An antibody Fv against a RelE/StbE family toxin

The surface covered by this binder ran from the toxin's N-terminus, along a short strand and across helices that mix hydrophobic side chains with charged ones, many of them acidic. The toxin, from Bacilli, belongs to the RelE/StbE family of addiction module toxins.

Target sequence: MNEYRIEVSESAQNDLREIVRYIQTDLTSPGTAEHFLDGIEKMLEQLAFMPQKFQYVRDDYLASKEYRYTRYKSYLIFYTVDDNHHFVYIHRILNSSRQWEYLI

Starting Fv: VH: EVQLVQSGPELKKPGASVKVSCKASGYIAIFDKINWVRQAPGQGLEWMGWISIVTGATTYADDFKGRFVFSLDTSVSTAYLQISSLKAEDTAVYYCERRLPGHNWGQGTLVTVSS VL: DIQVTQSPSSLSASVGDRVTITCITSTDVNNYLNWYQQKPGKVPKLLISGASFLGPGVPSRFSGSGSGTDFTLTISSLQPEDVATYYCLQYYDSPRTFGQGTKVEIK

A model of the two together, with the target as the first chain:
């Protein structure tokens, strides 16, 4: 089975910058930030291998648009799959406590 | 598409230093790490370590702690490998590599150390 | 450090032969194992990621299998362009470690 390409939106990249800044600066835990990034890399690899593995979001509208999600620690990774062009598009990476339905 | 373009070959004497560059062009994801891999002539691949693009944090394999230093200049999207106090056994091709988003290898930089 | 032992160190086979290369890790690497192909004078190229997933543009005669500590790269029908040295890499834990390599030649 062929690996999918991963494409990461500008918004998702900004999400990661903010999370890393929060962990490093506000929590003063730079070792934790590096561990988090390693986990994100491995989670994105899982999406590249089997992007249909994880469920649709539990919001009816977003599910109708085929948004899927997976979790890493307290964060949700929201993505869609383009099977025709064989890529996974990462839309957002957001804390699960946020009102993410309005942020996607 | 990201390409990794490395600096050209180097011929050095024992005791000198060398700085190999690895410039990323195109799209760069912030969770990326730049890995460094060594291959001595006729030998296998050795993972030397990595540097995190977003944090600048480094990890070195045991055999590469000391004389080998990774660094970044994010203003020009370039990672560096510096080797000090060069020895003949440092003669090798040095690759930079990133796995996500596209599994890219640099073309390699031959460093030759001879007297 | 996780040790990675690759076998055989070299092999010679005829065009059309089935070729297998094995990689054994000193501990469970949770399928975080890649295979690379390096043709003479060229840079390494990803063949297999995550133990069994074909890299982009990799011919279907290549396959990866195994889990835990025992992994296999298979070339179902060896072609002349498959002359190369093959390496496995574990990336479960730091430091990442390569196998010693397997040189594949045509008889």
């Amino acid at each position: 089975m062929n690996e999918y390409r991963i494409e990461v939106s500008e918004s998702a990249q900004n999400d990661l910058r903010e999370i890393v800044r929060y962990i490093q600066t506000d929590l003063t835990s730079p070792g934790t930030a590096e561990h988090f990034l390693d986990g994100i890399e491995k989670m994105l690899e899982q999406l590249a291998f089997m992007p249909q593995k994880f469920q649709y979001v539990r919001d009816d509208y977003l599910a109708s648009k085929e948004y899927r999600y997976t979790r890493y620690k307290s964060y949700l990774i929201f993505y869609t799959v383009d099977d025709n062009h064989h890529f996974v598009y990462i839309h957002r990476i957001l804390n699960s406590s946020r009102q993410w339905e309005y942020l996607i | 598409e990201v390409q990794l373009v490395q600096s050209g070959p180097e011929l050095k004497k024992p005791g000198a230093s060398v700085k190999v560059s690895c410039k990323a062009s195109g799209y760069i994801a912030i969770f990326d790490k730049i890995n460094w891999v060594r291959q001595a002539p006729g030998q296998g691949l050795e993972w030397m370590g990595w540097i995190s693009i977003v944090t600048g944090a480094t990890t070195y394999a045991d055999d590469f702690k000391g004389r080998f230093v990774f660094s970044l200049d994010t203003s020009v999207s370039t990672a560096y490998l510096q080797i000090s106090s060069l020895k003949a056994e440092d003669t090798a091709v040095y690759y930079c590599e990133r796995r996500l988003p596209g599994h890219n290898w640099g073309q390699g930089t031959l460093v030759t150390v001879s007297s | 450090d996780i040790q990675v032992t690759q076998s055989p160190s070299s092999l010679s086979a005829s065009v059309g032969d089935r070729v297998t290369i094995t990689c054994i890790t000193s501990t469970d690497v949770n399928n975080y194992l890649n295979w690379y192909q390096q043709k003479p004078g060229k840079v390494p190229k990803l063949l297999i990621s995550g133990a069994s997933f074909l890299g982009p543009g990799v011919p279907s005669r290549f396959s990866g299998s195994g889990s835990g500590t025992d992994f296999t790269l298979t070339i179902s029908s060896l072609q002349p362009e498959d002359v190369a040295t093959y390496y496995c890499l574990q990336y479960y834990d730091s430091p990442r470690t390569f196998g010693q390599g397997t040189k594949v030649e045509i008889k």

All structures here were predicted, and each verdict on binding came from assessing those models, with nothing measured. Numbering is sequential along each chain, and binder residues are marked VH or VL. Each trial was compared with the template, the best design up to that point.

Trial 1. With VH Lys33Asp, the modelled interface deteriorated. This CDR-H1 lysine had formed salt bridges with the target's Asp38 and Glu41. Aspartate lost both and, despite a backbone hydrogen bond to Glu41, put its negative charge beside that same acid. Trading attraction for repulsion probably explained the result, and the lysine stayed.

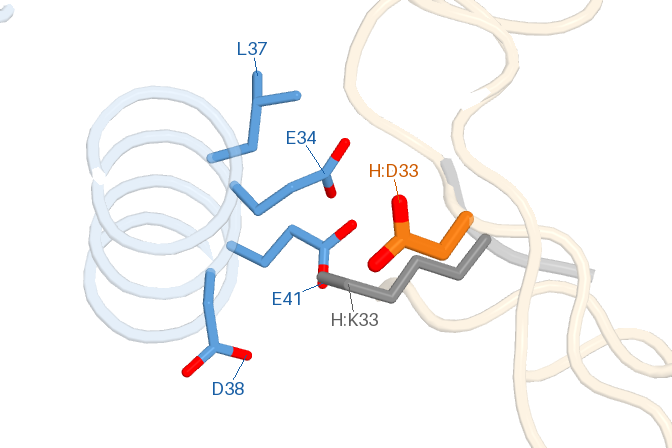
VH Lys33Asp near Asp38 and Glu41, with the old side chain gray, the new one orange and target residues blue. In every panel, a dashed line is a polar contact in that particular model; the discussion ignores those that don't recur across predictions.

Trial 2. VL Gly50Asp/Leu54Val, both in CDR-L2, made the modelled interface deteriorate. VL Asp50 gained a salt bridge to the target's Lys42, but VL Val54 made no steady contact, whereas leucine had packed on Asn2 and formed backbone hydrogen bonds with Met1 and Glu3. The pose shifted too. Losing the N-terminus may have outweighed the new bridge, though neither substitution was tested alone. Both were dropped.

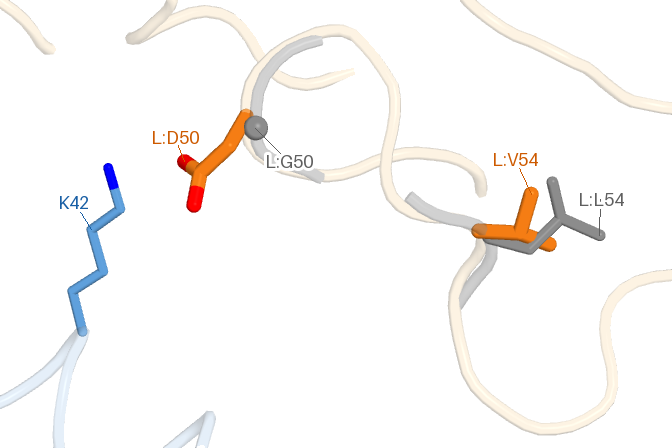
VL Gly50Asp/Leu54Val with the target's Lys42, the old binder laid onto the new pose.

Trial 3. The modelled interface deteriorated on introducing VL Phe53Leu. The CDR-L2 phenylalanine had lain against the target's Met1, Phe49 and Met50, while leucine reached only Phe49, and neighbouring VL Leu54 lost its backbone bond to Glu3. A broad ring seemed to cover this hydrophobic patch better, and phenylalanine was retained.

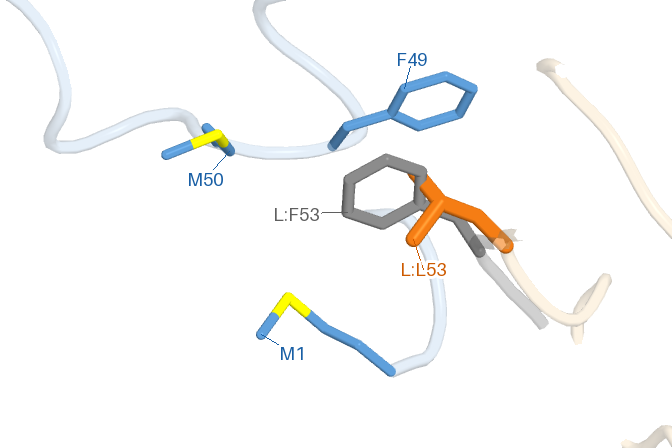
VL Phe53Leu beside the target's Met1, Phe49 and Met50.

Trial 4. VH Ala57Lys left the modelled interface about the same. Both residues at this CDR-H2 position rested against the target's Glu34, and lysine formed no salt bridge. Merely placing a positive charge near an acid was apparently insufficient, so the template kept alanine.

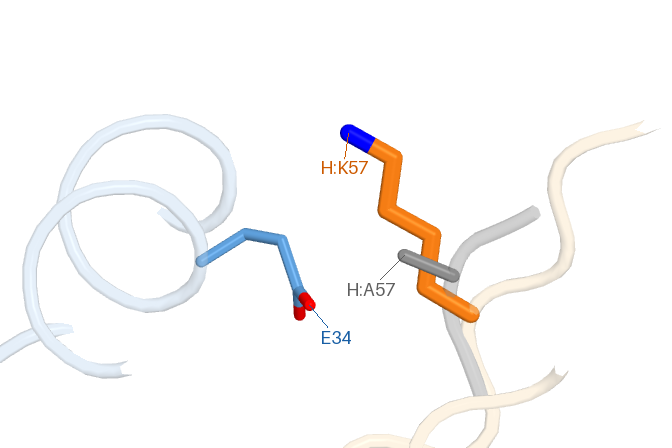
VH Ala57Lys next to the target's Glu34.

Trial 5. After VL Phe53Trp, the modelled interface was essentially unchanged. The larger ring held on to the target's Phe49 and Met50 and added Glu45 and Gln46, but left Met1. As the pose shifted, CDR-H2 gained packing while hydrogen bonds to Met1, Glu3 and Glu34 disappeared. Gains and losses seemed to cancel, and tryptophan was not adopted.

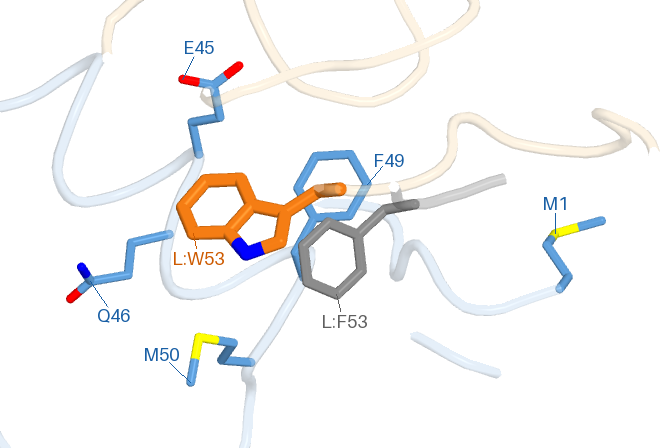
VL Phe53Trp with the target's Met1, Glu45, Gln46, Phe49 and Met50.

Trial 6. VL Tyr32Arg improved the modelled interface. In CDR-L1, tyrosine had packed on the target's Lys42, whereas arginine formed a salt bridge with Glu45. That pairing presumably suited the acidic helix well enough to offset losses elsewhere, including the salt bridge from VL Arg96 to Glu41. This design became the template.

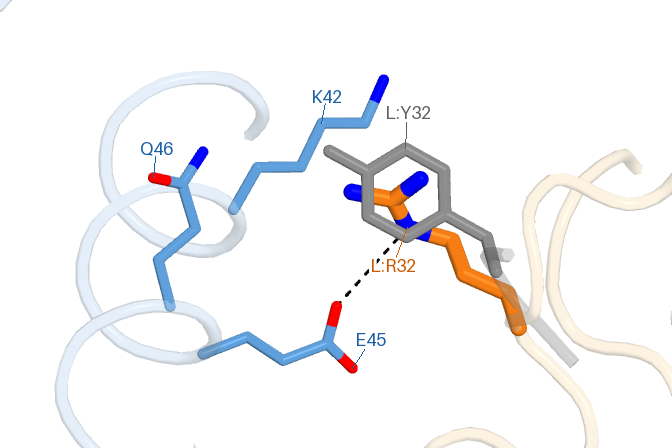
VL Tyr32Arg among the target's Lys42, Gln46 and Glu45.

Trial 7. With VH Phe31Val, the modelled interface improved. The CDR-H1 phenylalanine had contacted the target's Val8, Leu16 and Leu44, while valine packed on Ile40 instead. The contacts alone did not explain why less packing fared better, though a smaller side chain may have let the loop settle more comfortably. Valine was carried forward.

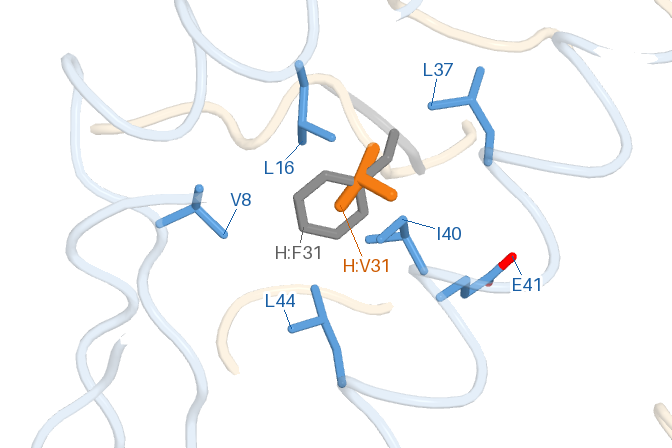
VH Phe31Val with the target's Val8, Leu16, Ile40 and Leu44.

Trial 8. VH Thr55Arg caused the modelled interface to deteriorate. Threonine, in CDR-H2, had hydrogen-bonded to the target's Glu34. Arginine might have paired with that acid, but lay against Gln24 instead, and VH Tyr27 lost its packing on Val8. The short hydroxyl side chain was probably better placed for Glu34, and it remained.

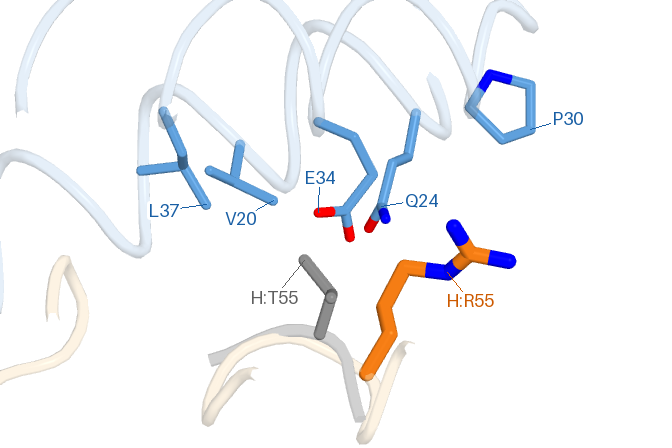
VH Thr55Arg with the target's Gln24 and Glu34.

Trial 9. For VH Lys33Gln/Ser49Gly, with the second substitution in VL, the modelled interface deteriorated sharply. No reliable pose emerged, so new contacts could not be read. The pair removed the lysine that bridged to the target's Asp38 and Glu41, along with a framework serine that hydrogen-bonded to Glu3 and touched Phe49. Either loss could have mattered, and both substitutions were discarded.

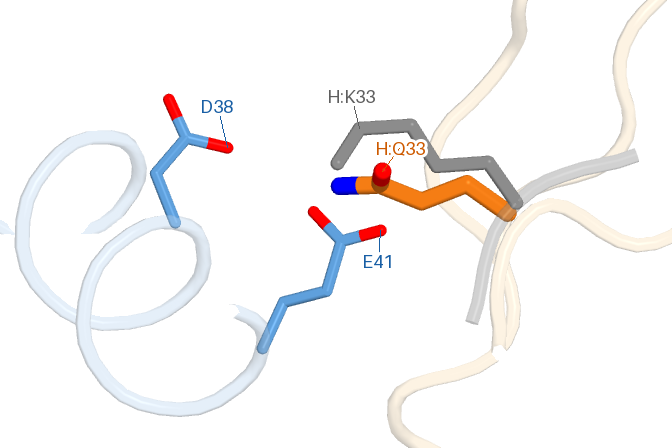
VH Lys33Gln, one of the paired substitutions, with the target's Asp38 and Glu41.

Trial 10. VH Ala29Tyr made no appreciable difference to the modelled interface. Alanine in CDR-H1 had only grazed the target's Val8 and Gln13. Tyrosine packed against both and against Glu7, to which it also hydrogen-bonded, but VH Tyr27 lost its packing on Val8. One tyrosine may simply have taken over from the other, and the template was unchanged.

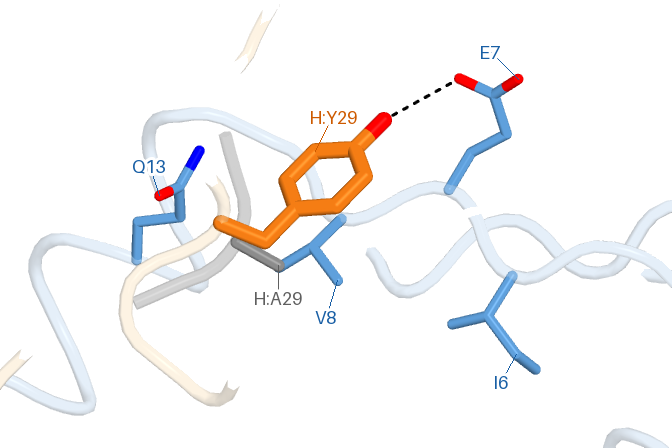
VH Ala29Tyr beside the target's Glu7, Val8 and Gln13.

Trial 11. The modelled interface deteriorated with VL Arg32Asn. Short and neutral, asparagine gave up the salt bridge to the target's Glu45 and scarcely reached that residue or Lys42. Taken with the earlier tyrosine, this suggested that the position benefited from a long, positively charged side chain. Arginine stayed.

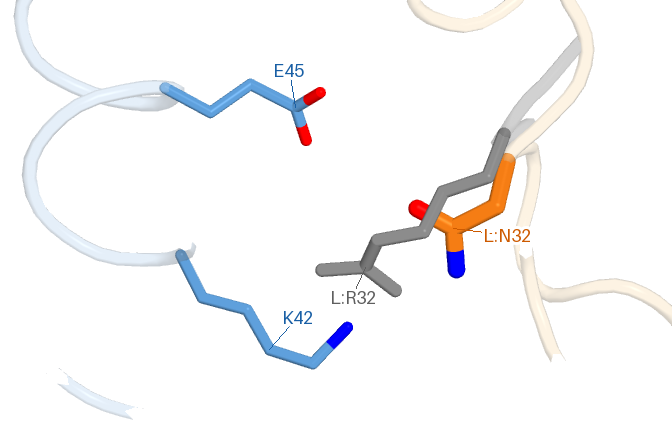
VL Arg32Asn near the target's Lys42 and Glu45.

Trial 12. VL Phe53Asn brought a large deterioration in the modelled interface. Phenylalanine had covered the target's Met1 and Phe49, and with asparagine the complex could not be placed with confidence. A small polar amide is a poor match for such a patch. The order seen here, aromatic rings above leucine and asparagine, pointed to a need for broad hydrophobic cover, and the ring was kept.

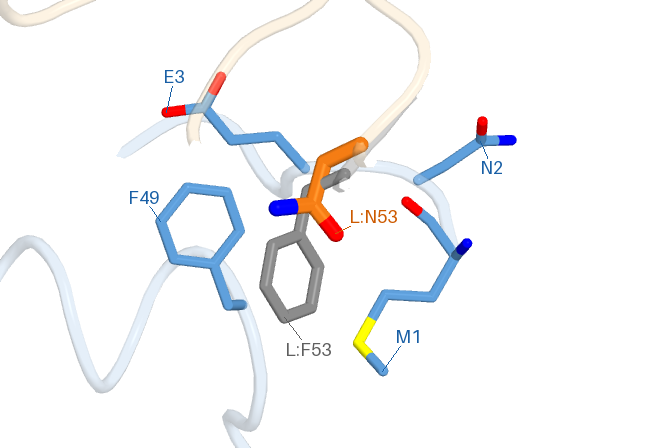
VL Phe53Asn with the target's Met1, Asn2, Glu3 and Phe49.

Trial 13. Under VH Ala29Gln/VL Gly50Leu, the modelled interface deteriorated markedly. Both original residues had made only glancing contact. Glutamine now hydrogen-bonded to the backbone of the target's Ile6 and Val8, and leucine packed on Phe49. Meanwhile, VH Tyr27 lost its Val8 packing and VL Leu54 its bond to Glu3. The added bulk may have disturbed these neighbours, but the contacts hardly explained so large a drop or singled out a cause. Neither substitution was kept.

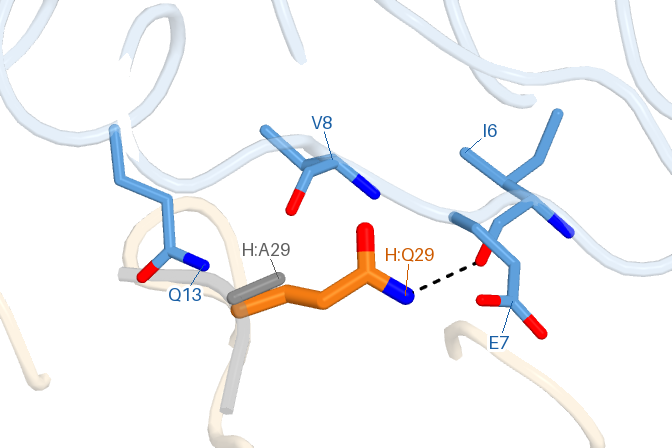
VH Ala29Gln, one of the paired substitutions, with the target's Ile6, Glu7, Val8 and Gln13.

Trial 14. With VH Ile30Val/Val54Leu, the modelled interface improved. In CDR-H1, valine kept the packing on the target's Gln13 and Leu16, released Arg17 and added a backbone hydrogen bond to Gln13. In CDR-H2, where valine had touched only Leu37, leucine also reached Leu16, Arg17 and Val20. Together they appeared to fill the space along the helices better, although their shares could not be separated. Both entered the template.

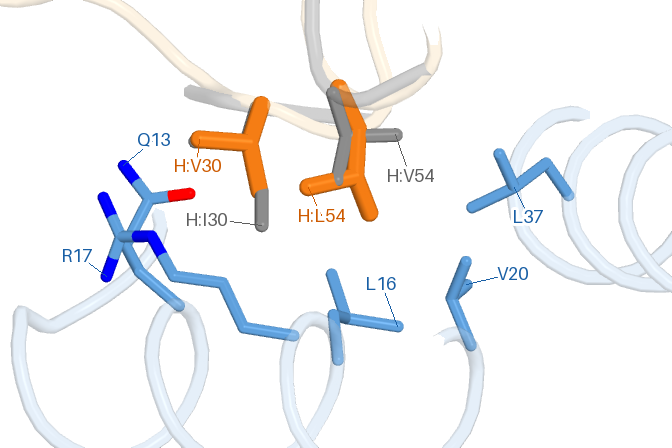
VH Ile30Val/Val54Leu against the target's Gln13, Leu16, Arg17, Val20 and Leu37.

Trial 15. VH Leu100Lys made the modelled interface deteriorate severely. By now this CDR-H3 leucine sat on the target's Ile6, which lysine hardly touched. VH Arg99 switched its salt bridge from Glu3 to Glu41, and CDR-H1 lost contacts with Glu7 and Gln13. A charge at this hydrophobic spot probably unsettled the surrounding loops, and leucine was retained.

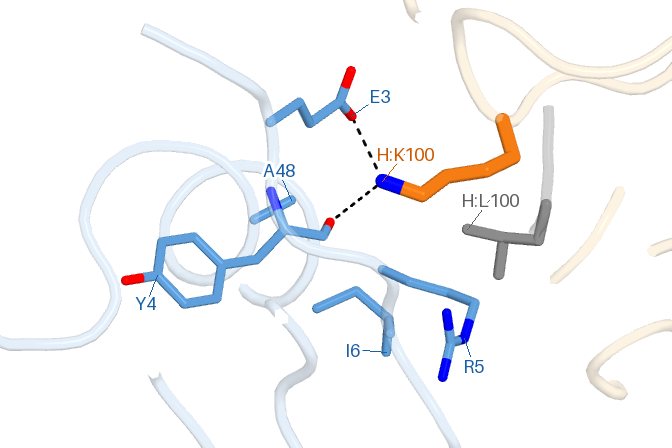
VH Leu100Lys near the target's Arg5 and Ile6, the old binder laid onto the new pose.

Trial 16. The modelled interface held steady with VL Leu54Ile. Isoleucine preserved the backbone hydrogen bonds to the target's Met1 and Glu3. Since these involved main-chain atoms, a similar side chain could plausibly support them, although they had vanished in the pair containing valine. The template kept leucine.

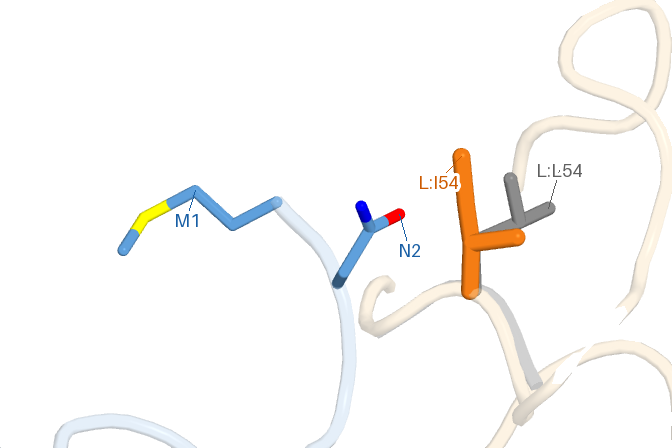
VL Leu54Ile beside the target's Met1 and Asn2.

Trial 17. VH Gly102Ser neither improved nor degraded the modelled interface appreciably. Serine packed on the target's Arg5, which the CDR-H3 glycine had only brushed, while VH His103 lost its packing on Glu3. This looked like an even exchange, and glycine stayed.

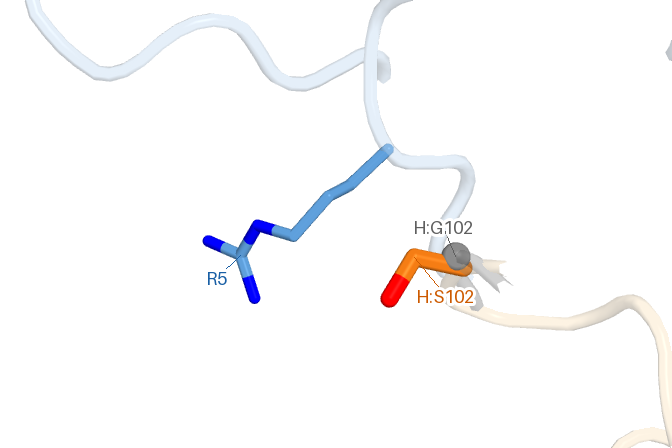
VH Gly102Ser next to the target's Arg5.

Trial 18. With VL Gly50Phe/Phe53Leu, the modelled interface deteriorated. The new ring packed on the target's Glu45 and Phe49, and leucine kept Met1 and Phe49 while adding Glu3. However, VL Tyr91 lost its hydrogen bond to Glu45, and VL Ser49 and VH His103 lost packing. Because the leucine had already fared worse alone on an earlier template, the new ring could not be assigned the blame. Both were rejected.

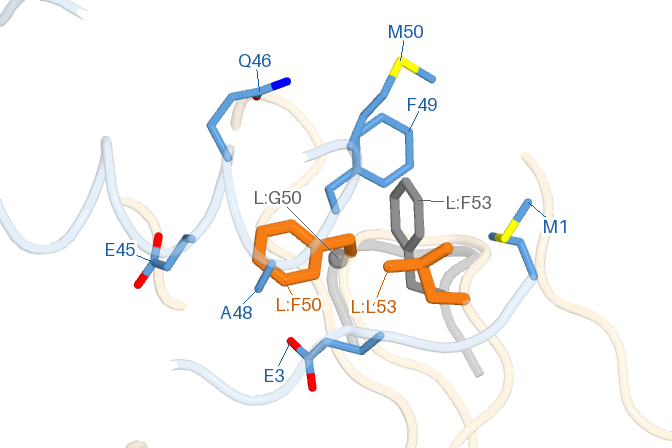
VL Gly50Phe/Phe53Leu with the target's Met1, Glu3, Glu45 and Phe49.

The best design was the one from trial 14, carrying VH Ile30Val/Phe31Val/Val54Leu and VL Tyr32Arg. Its modelled interface was greatly improved over the start and was predicted with confidence.

Final Fv: VH: EVQLVQSGPELKKPGASVKVSCKASGYIAVVDKINWVRQAPGQGLEWMGWISILTGATTYADDFKGRFVFSLDTSVSTAYLQISSLKAEDTAVYYCERRLPGHNWGQGTLVTVSS VL: DIQVTQSPSSLSASVGDRVTITCITSTDVNNRLNWYQQKPGKVPKLLISGASFLGPGVPSRFSGSGSGTDFTLTISSLQPEDVATYYCLQYYDSPRTFGQGTKVEIK

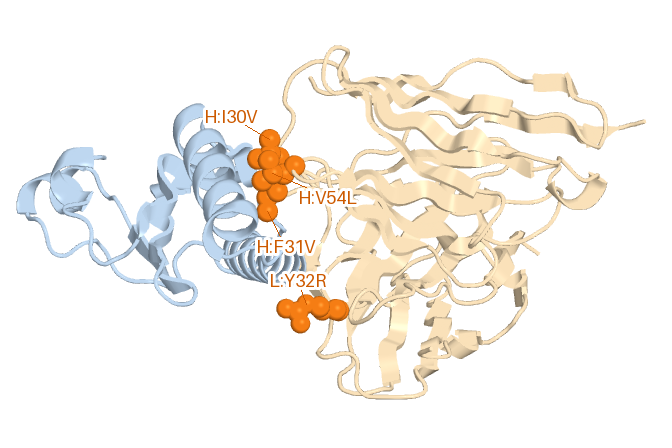
The whole final complex, with the target pale blue, the binder pale orange and side chains that differ from the start as orange spheres.

So what did this target want from a binder? On its acidic helical surface, the predictions favored well-placed positive charges, with VH Lys33 facing Asp38 and Glu41 and VL Arg32 facing Glu45, and a short hydrogen-bonding residue, VH Thr55, at Glu34. On the hydrophobic surface, they favored moderately sized aliphatic side chains: VH Val31 on Ile40, VH Leu100 on Ile6, and the pair VH Val30 and VH Leu54 around Leu16. Near the N-terminus, they favored an aromatic ring at VL 53 over Phe49, with leucine or isoleucine at VL 54 maintaining backbone bonds to Met1 and Glu3.

The predictions argued against an acid at VH 33, arginine at VH 55, lysine at VH 100 and a small polar residue at VL 32 or VL 53. Every design that enlarged VL Gly50 also fared worse, though always alongside another substitution. Above all, an added contact was worth little in these models when it came at the expense of an existing one.